Q: What surface of the target does the binder cover?

A: Mainly two helical stretches and their adjoining loops, where hydrophobic side chains lie among charged ones. The target is a bacterial protein listed under the sugar name dTDP-3-amino-3,4,6-trideoxy-alpha-D-glucopyranose, and the binder is a nanobody.

Q: The target sequence is: MHKPHTQVSAPSPWIQRWSHLIPSGTSVLDVACGSGRHLEWFARLGCKVTGVDRDLSGARQLVPLARLIEADIENGPWPLARDGASEPEMFDAVVVTNYLWRPLMGTLLASLAPGGVLLYETFAAGNETVGRPARPDFLLKNGELLDMCKDLHIVAYENGFVDQPDRFVQRIAALRNFTPSAHSDAPARYAL

The starting binder is: QVQLVESGGGLVQPGGSLRLSCVASGFTSSSNIRVVMGWFRQAPGKEREGLSRILVSDPGVTSYSDSVKGRFTISRDNAKNTVYLQMNSLKPEDTAVYYCARTDFDVGVPELNDYWGQGTQVTVSS

Predicted structure:
Amino acid sequence: MHKPHTQVSAPSPWIQRWSHLIPSGTSVLDVACGSGRHLEWFARLGCKVTGVDRDLSGARQLVPLARLIEADIENGPWPLARDGASEPEMFDAVVVTNYLWRPLMGTLLASLAPGGVLLYETFAAGNETVGRPARPDFLLKNGELLDMCKDLHIVAYENGFVDQPDRFVQRIAALRNFTPSAHSDAPARYAL
Amino acid sequence: QVQLVESGGGLVQPGGSLRLSCVASGFTSSSNIRVVMGWFRQAPGKEREGLSRILVSDPGVTSYSDSVKGRFTISRDNAKNTVYLQMNSLKPEDTAVYYCARTDFDVGVPELNDYWGQGTQVTVSS
Repeated sequence: MHKPHTQVSAPSPWIQRWSHLIPSGTSVLDVACGSGRHLEWFARLGCKVTGVDRDLSGARQLVPLARLIEADIENGPWPLARDGASEPEMFDAVVVTNYLWRPLMGTLLASLAPGGVLLYETFAAGNETVGRPARPDFLLKNGELLDMCKDLHIVAYENGFVDQPDRFVQRIAALRNFTPSAHSDAPARYAL
Repeated sequence: QVQLVESGGGLVQPGGSLRLSCVASGFTSSSNIRVVMGWFRQAPGKEREGLSRILVSDPGVTSYSDSVKGRFTISRDNAKNTVYLQMNSLKPEDTAVYYCARTDFDVGVPELNDYWGQGTQVTVSS
């Protein structure tokens, strides 16, 4: 019996761990989405998924329900601008894994809708001692994701070493706060 | 025992219509489980292709692949635990085995669990 089930590379454990923060039916942007492993993950959760990458050949096959934008985001304008505005289109979640282009960080933050979730994981300083990437331009500096997200509500942050394979990583889960209601003094309860 | 059973396949002429049904049984509901159902197909010698998904908690939330958008409609009857695929304007390239799928996301243990039906054959030919 065929199982007509997608042959998905495993999503990052970090993305899986914090996916409950992102409601089904909401919009998710995967930046530098590659083959689409996280697009497929969130599509299976019932999210409306959008991916941006220079090479979408894998993602087109893996995630036929995704909106896919082919773009070189380091050498051109941000491809997801709102019509008639300088502001980017907003998403209920923005996901970035294994990608670092510091000039884009402001755009990534501006792409969060109110209450939106940023999930970001990539290589950090020290990785040059164990593998690739090794160039400083591709490695987060100590605390850099905390600095990026200083105005967000930080739910979780890791900055350290993992094995299998050996790598130094930083990873963060953070939310853009809603505008407080005049009738609500209770703090939000972001489940761990 | 959990089960998904497809029906409604068959032979149809180009330009025709079919309605597939998928009956789910044996699943327990829980407030911690988010459920998405969908339709997939596999033609001989080709990879599986996702066609449509529907959010069980809000059946107005649907999505479609470009290959079927405008021709196929997914819907759900919660009272019968049944998901439908209305297929209109059928073409020979729609010939495939059609599978119902269910994906459960347990928010307490963040992992996805997939369930598949056995499939129903759709053949579009003169």

How do they meet?

A: All structures and outcomes here are computed, not measured. Numbering is sequential along each chain, without an antibody scheme. The binder's CDR3 loop lies across both helices, CDR1 hydrogen-bonds to target backbone, and CDR2 forms a salt bridge with target Glu40. Each step edits the current lead, the best binder so far, and only improvements carry forward.

Q: With aspartate in place of Ser30 and phenylalanine in place of Leu112, is binding tightened or loosened?

A: Greatly loosened, by the look of the prediction. Position 30 makes no steady contact either way. Phe112 keeps leucine's partners, target Trp41, Arg44 and Leu45, but binder Arg34 and Phe105 lose target His20. The larger ring may shift the interface.

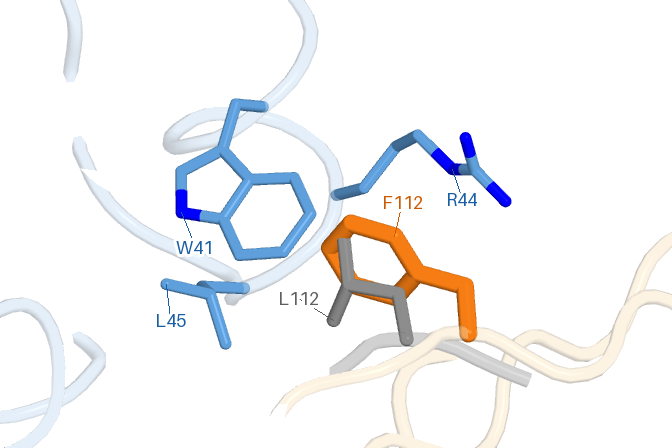
Phenylalanine in place of Leu112 beside target Trp41, Arg44 and Leu45, with the old side chain gray, the new orange and the target blue. Dashes in these pictures mark polar contacts in a single prediction; the text counts only contacts that most of the models share.

Q: Do methionine in place of Arg53, tryptophan in place of Thr103 and histidine in place of Phe105 leave binding intact?

A: No, they severely impair predicted binding. No reliable pose emerges, so new contacts are unknown. Methionine cannot reproduce Arg53's salt bridge to target Glu40, and tryptophan may crowd target Arg44.

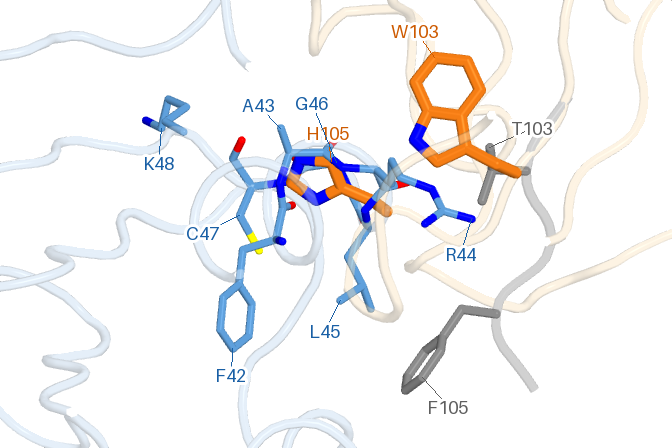
Histidine in place of Phe105 and tryptophan in place of Thr103, overlaid on the earlier pose, with target Arg44 and Leu45.

Q: Characterise the effect of asparagine in place of Arg34, glutamate in place of Arg53 and glycine in place of Thr103.

A: Unfavourable: modelled binding suffers badly. The placement is uncertain, but Glu53 could repel target Glu40, and asparagine may be too short for Arg34's hydrogen bonds to target backbone.

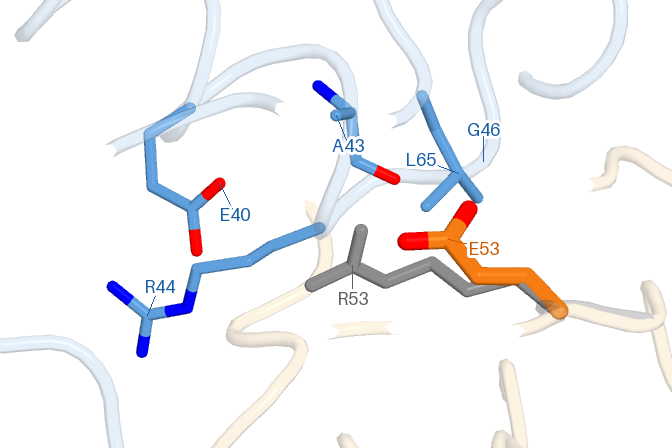
Glutamate in place of Arg53, overlaid on the earlier pose, with target Glu40 and Arg44.

Q: Does the variant with asparagine in place of Pro110, aspartate in place of Leu112 and phenylalanine in place of Asp114 outperform the current lead?

A: No, it is predicted to bind far worse, with no dependable pose. Putting charge into Leu112's hydrophobic contact and removing Asp114's salt bridge to target Arg44 are both plausible costs.

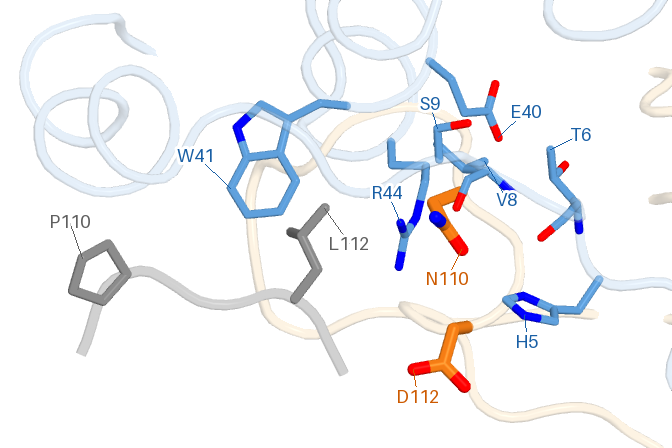
Aspartate in place of Leu112 and asparagine in place of Pro110, overlaid on the earlier pose, with target Trp41 and Arg44.

Q: With methionine in place of both Arg53 and Phe105, and tyrosine in place of Leu112, is binding tightened or loosened?

A: Sharply loosened, as modelled, and the pose is unresolved. The bridge to target Glu40 goes while two side chains covering target Leu45 change shape, so blame cannot be divided.

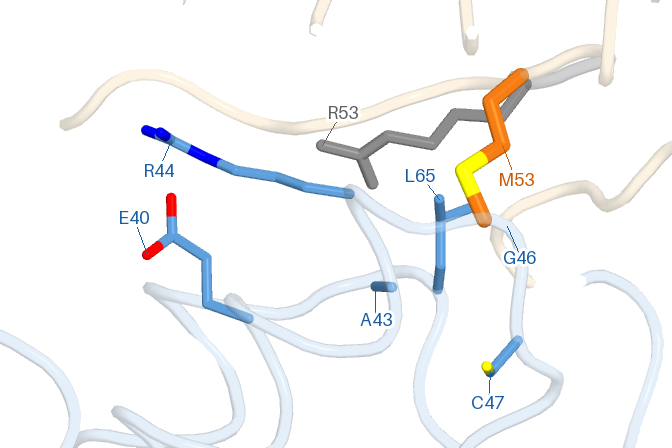
Methionine in place of Arg53, with target Glu40, Ala43 and Leu65.

Q: Do tyrosine in place of Arg53, histidine in place of Leu55 and isoleucine in place of Glu111 leave binding intact?

A: No, computed binding falls steeply, leaving no trustworthy pose. In the lead, Leu55 rests against target Ser24 and Glu111 only grazes target Trp41, so the more engaged Arg53 may be the larger loss.

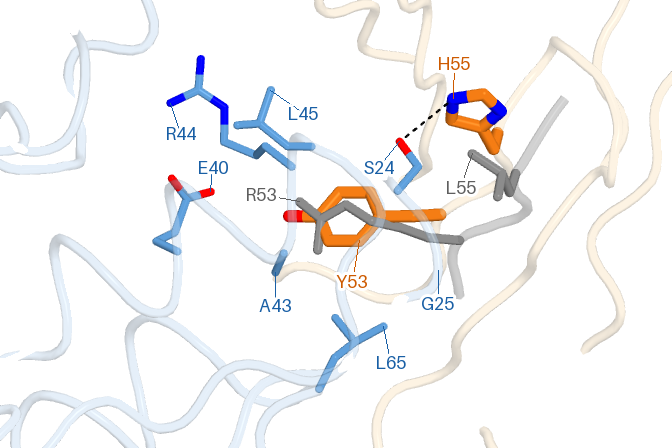
Tyrosine in place of Arg53 and histidine in place of Leu55, with target Ser24 and Glu40.

Q: Characterise the effect of asparagine in place of Arg34, lysine in place of Arg53 and glutamate in place of Asp114.

A: Very unfavourable for predicted binding, with no settled pose. Both salt-bridging positions keep their charge, which suggests that side-chain geometry or Arg34's hydrogen bonds matter.

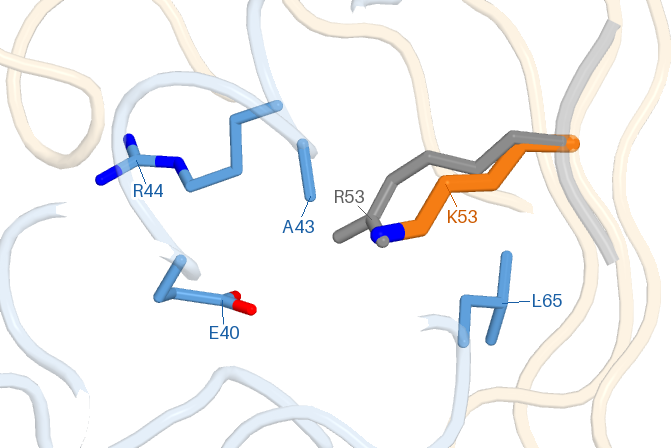
Lysine in place of Arg53, overlaid on the earlier pose, with target Glu40 and Leu65.

Q: Does the variant with glutamine in place of both Thr103 and Asp114 outperform the current lead?

A: No, its expected binding is far weaker. Both original residues meet target Arg44. The new arrangement is unclear, but neutral glutamine cannot replace the salt bridge.

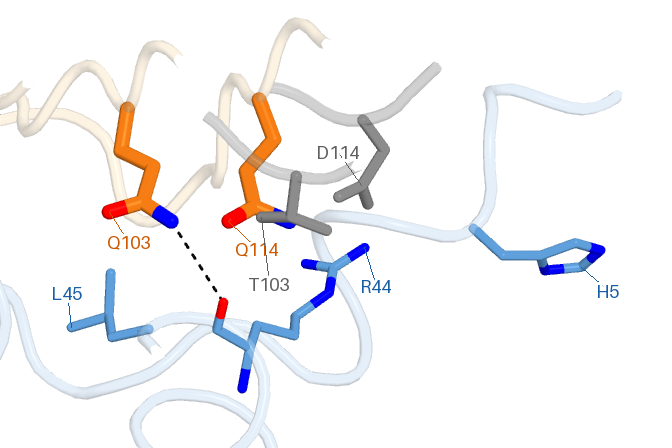
Glutamine in place of Thr103 and Asp114, with target Arg44 and Leu45.

Q: With lysine in place of Arg34, arginine in place of Phe105 and glutamate in place of Asp114, is binding tightened or loosened?

A: Much loosened in the prediction, which offers no convincing pose. Phe105 lies against target Ser19, His20 and Leu45, a spot that may suit a ring better than a charge.

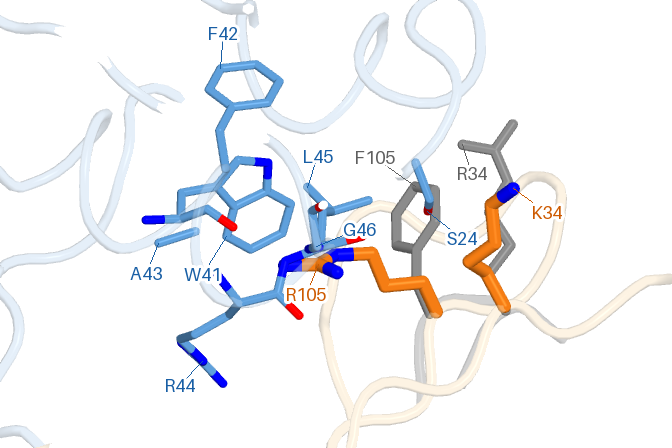
Arginine in place of Phe105 and lysine in place of Arg34, overlaid on the earlier pose, with target Ser24, Trp41 and Leu45.

Q: Do serine in place of Asn32, valine in place of Asp104 and glutamate in place of Val107 leave binding intact?

A: Yes, and they improve predicted binding, so all three carry forward. Positions 32 and 104 make no steady contact, and Glu107 touches target His20 as valine does. Binder Arg34 gains target Pro23, but the contacts hardly explain the improvement.

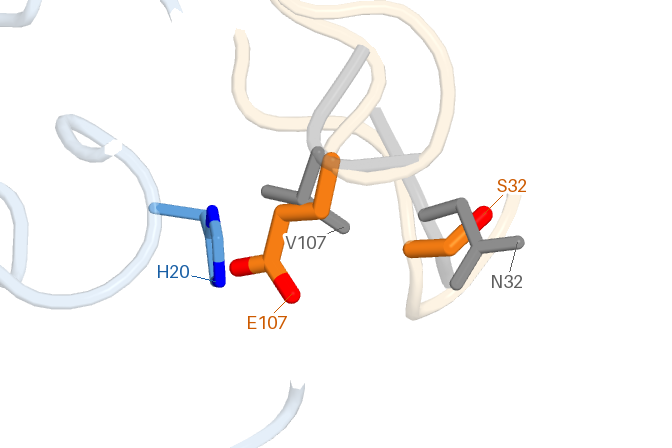
Glutamate in place of Val107 and serine in place of Asn32, with target His20.

Q: Characterise the effect of aspartate in place of Thr103, leucine in place of Gly108 and glycine in place of Pro110.

A: Favourable: modelled binding improves, making this the current lead. Asp103 keeps threonine's contact with target Arg44 and adds a salt bridge. That plausibly outweighs several lost contacts, including Pro110's with target Arg17, though no edit is isolated. Position 108 stays unengaged.

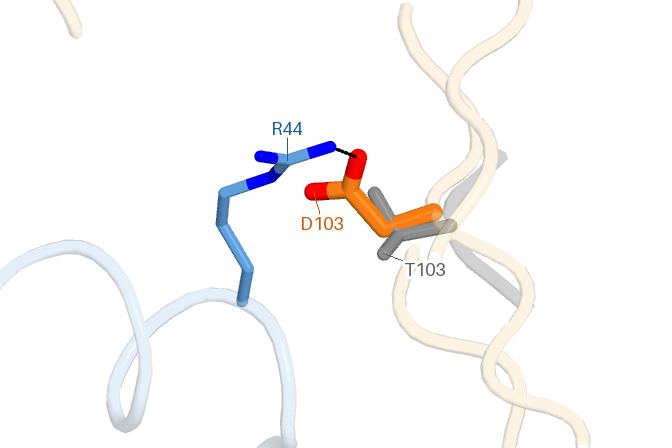
Aspartate in place of Thr103, with target Arg44.

Q: Does the variant with phenylalanine in place of Val36, serine in place of Thr62 and tyrosine in place of Phe105 outperform the current lead?

A: No, it is predicted to underperform badly and cannot be placed reliably. Val36 sits against target Arg44, where a ring may not fit. Thr62 has no steady partner, while Phe105 now meets target Trp41 and Leu45.

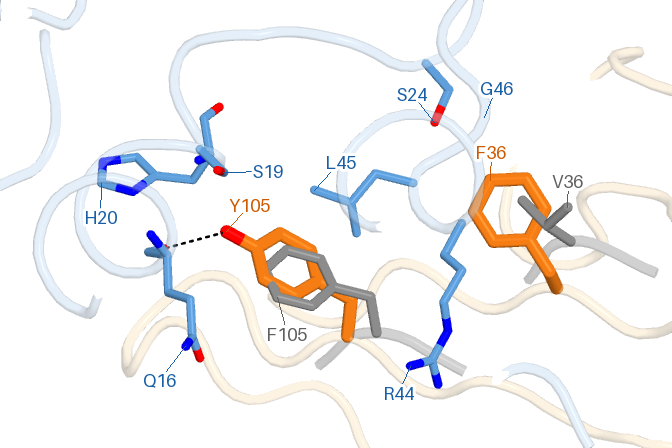
Tyrosine in place of Phe105 and phenylalanine in place of Val36, with target His20, Arg44 and Leu45.

Q: With glutamine in place of Arg53, glycine in place of Asp103 and tyrosine in place of Phe105, is binding tightened or loosened?

A: Seemingly neither, as computed, so the lead stays. Both edited salt bridges go, but Gln53 hydrogen-bonds to the backbone of target Ala43, perhaps compensating. Tyr105 keeps the ring's contacts, which casts suspicion on Phe36 in the previous step.

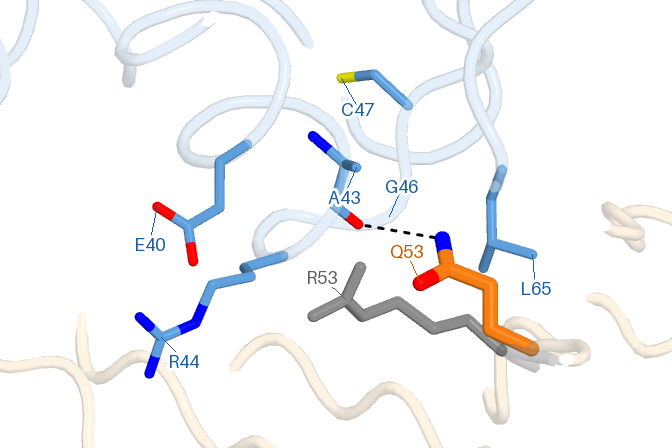
Glutamine in place of Arg53, with target Glu40, Ala43 and Leu65.

Q: Do lysine in place of Arg34, arginine in place of Asn113 and glutamate in place of Asp114 leave binding intact?

A: No, they impair predicted binding. Glu114 still pairs with target Arg44, and position 113 still just brushes it. The likelier cost is Lys34, which loses the hydrogen bond to target Ile22's backbone and the contact with target Pro23.

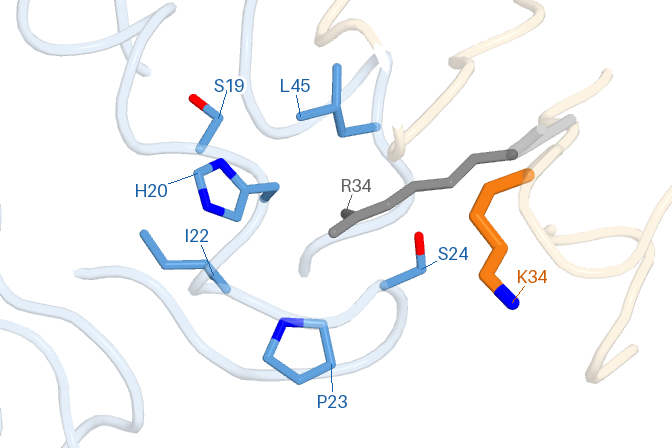
Lysine in place of Arg34, with target Ile22, Pro23 and Ser24.

Q: Characterise the effect of glutamine in place of both Arg53 and Phe105.

A: Unfavourable: computed binding suffers greatly, and no firm pose appears. Since Gln53 is tolerated alongside Gly103 and Tyr105, the probable cause is losing the ring against target Trp41 and Leu45.

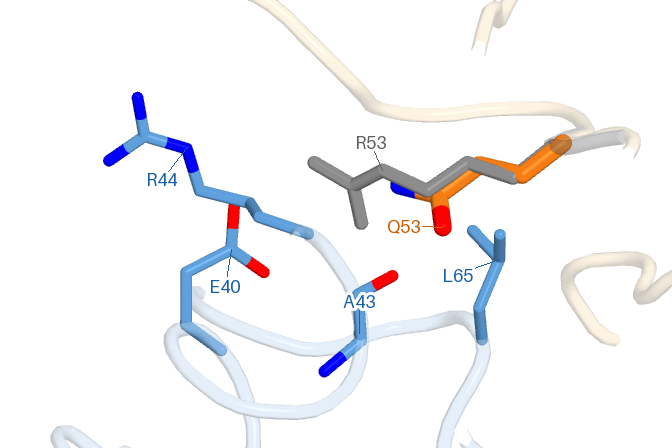
Glutamine in place of Arg53, overlaid on the earlier pose, with target Glu40 and Ala43.

Q: Does the variant with threonine in place of Val109 and asparagine in place of Gly110 outperform the current lead?

A: Yes, it is predicted to bind better, and both edits are kept. Position 109 remains unengaged. Where glycine has no steady contact, Asn110 nestles against target Gln16, Arg17 and His20 and hydrogen-bonds to each. Its amide, both donor and acceptor, seems suited to this polar patch.

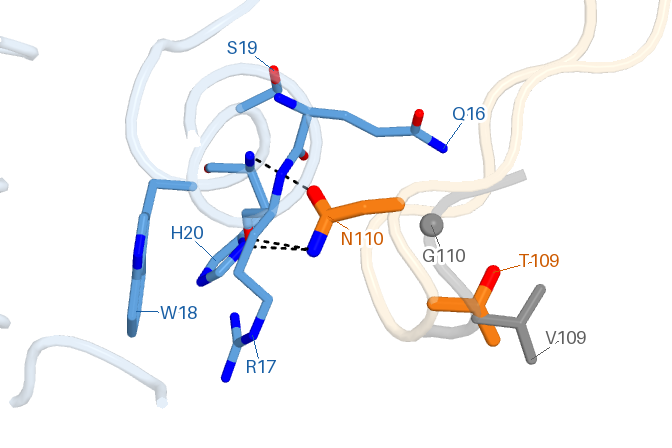
Asparagine in place of Gly110 and threonine in place of Val109, with target Gln16, Arg17 and His20.

Q: With histidine in place of Arg34, arginine in place of Glu107 and tyrosine in place of Leu112, is binding tightened or loosened?

A: Greatly loosened, by the model's account, with the pose in doubt. Histidine may not reach the target backbone that Arg34 holds, and tyrosine may overfill leucine's site. Glu107 only skims target His20.

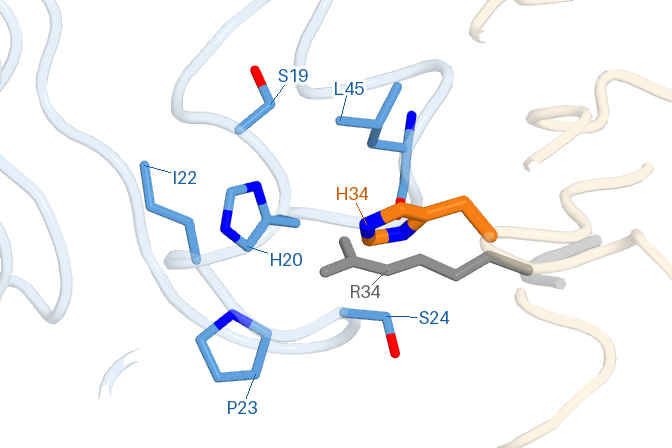
Histidine in place of Arg34, overlaid on the earlier pose, with target Ile22, Pro23 and Leu45.

Q: Do serine in place of Leu55, alanine in place of Asn110 and glutamine in place of Asp114 leave binding intact?

A: Yes, predicted binding is essentially untouched, and the lead stays. Ala110 loses the hydrogen bonds and Ser55 eases off target Ser24. However, Gln114 leans on target Arg44, which Asp114 now scarcely reaches, and binder Arg34, Val36 and Arg53 gain contacts that may compensate.

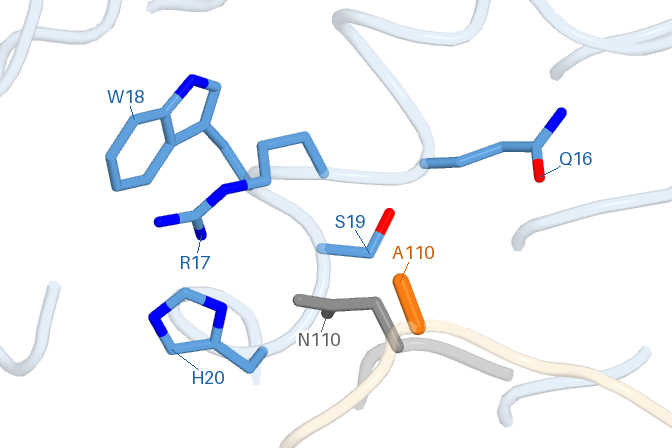
Alanine in place of Asn110, with target Gln16, Arg17 and His20.

Q: Which design comes out best?

A: The one carrying Ser32, Asp103, Val104, Glu107, Leu108, Thr109 and Asn110. It has a confidently modelled interface and is predicted to bind far better than the start.

Its sequence is: QVQLVESGGGLVQPGGSLRLSCVASGFTSSSSIRVVMGWFRQAPGKEREGLSRILVSDPGVTSYSDSVKGRFTISRDNAKNTVYLQMNSLKPEDTAVYYCARDVFDELTNELNDYWGQGTQVTVSS

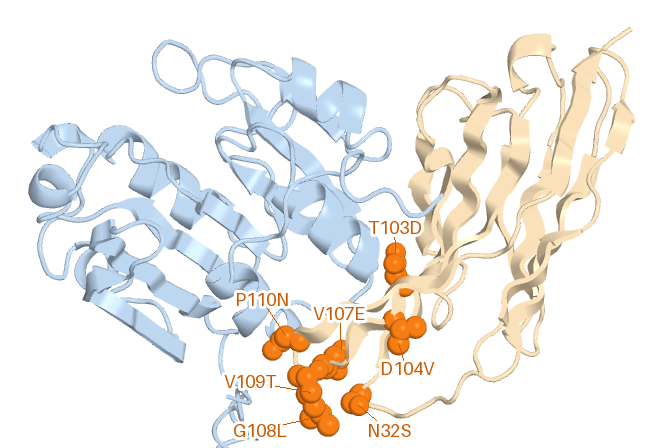
The final complex, with the target pale blue, the binder pale orange and side chains that differ from the start as orange spheres.

Q: What does this target want from a binder?

A: The predictions favour an aromatic ring at binder position 105 and leucine at 112, covering target Trp41 and Leu45. Around them, they favour Arg34 reaching target backbone, Asp103 pairing with target Arg44, Arg53 pairing with target Glu40, and Asn110 hydrogen-bonding around target His20. Those last three appear replaceable when other contacts form.

They disfavour designs with bulky rings at 36 or 112, charge at 112, glutamine or arginine at 105, or shorter side chains at 34. Because the edits come in groups, each of these preferences remains an inference.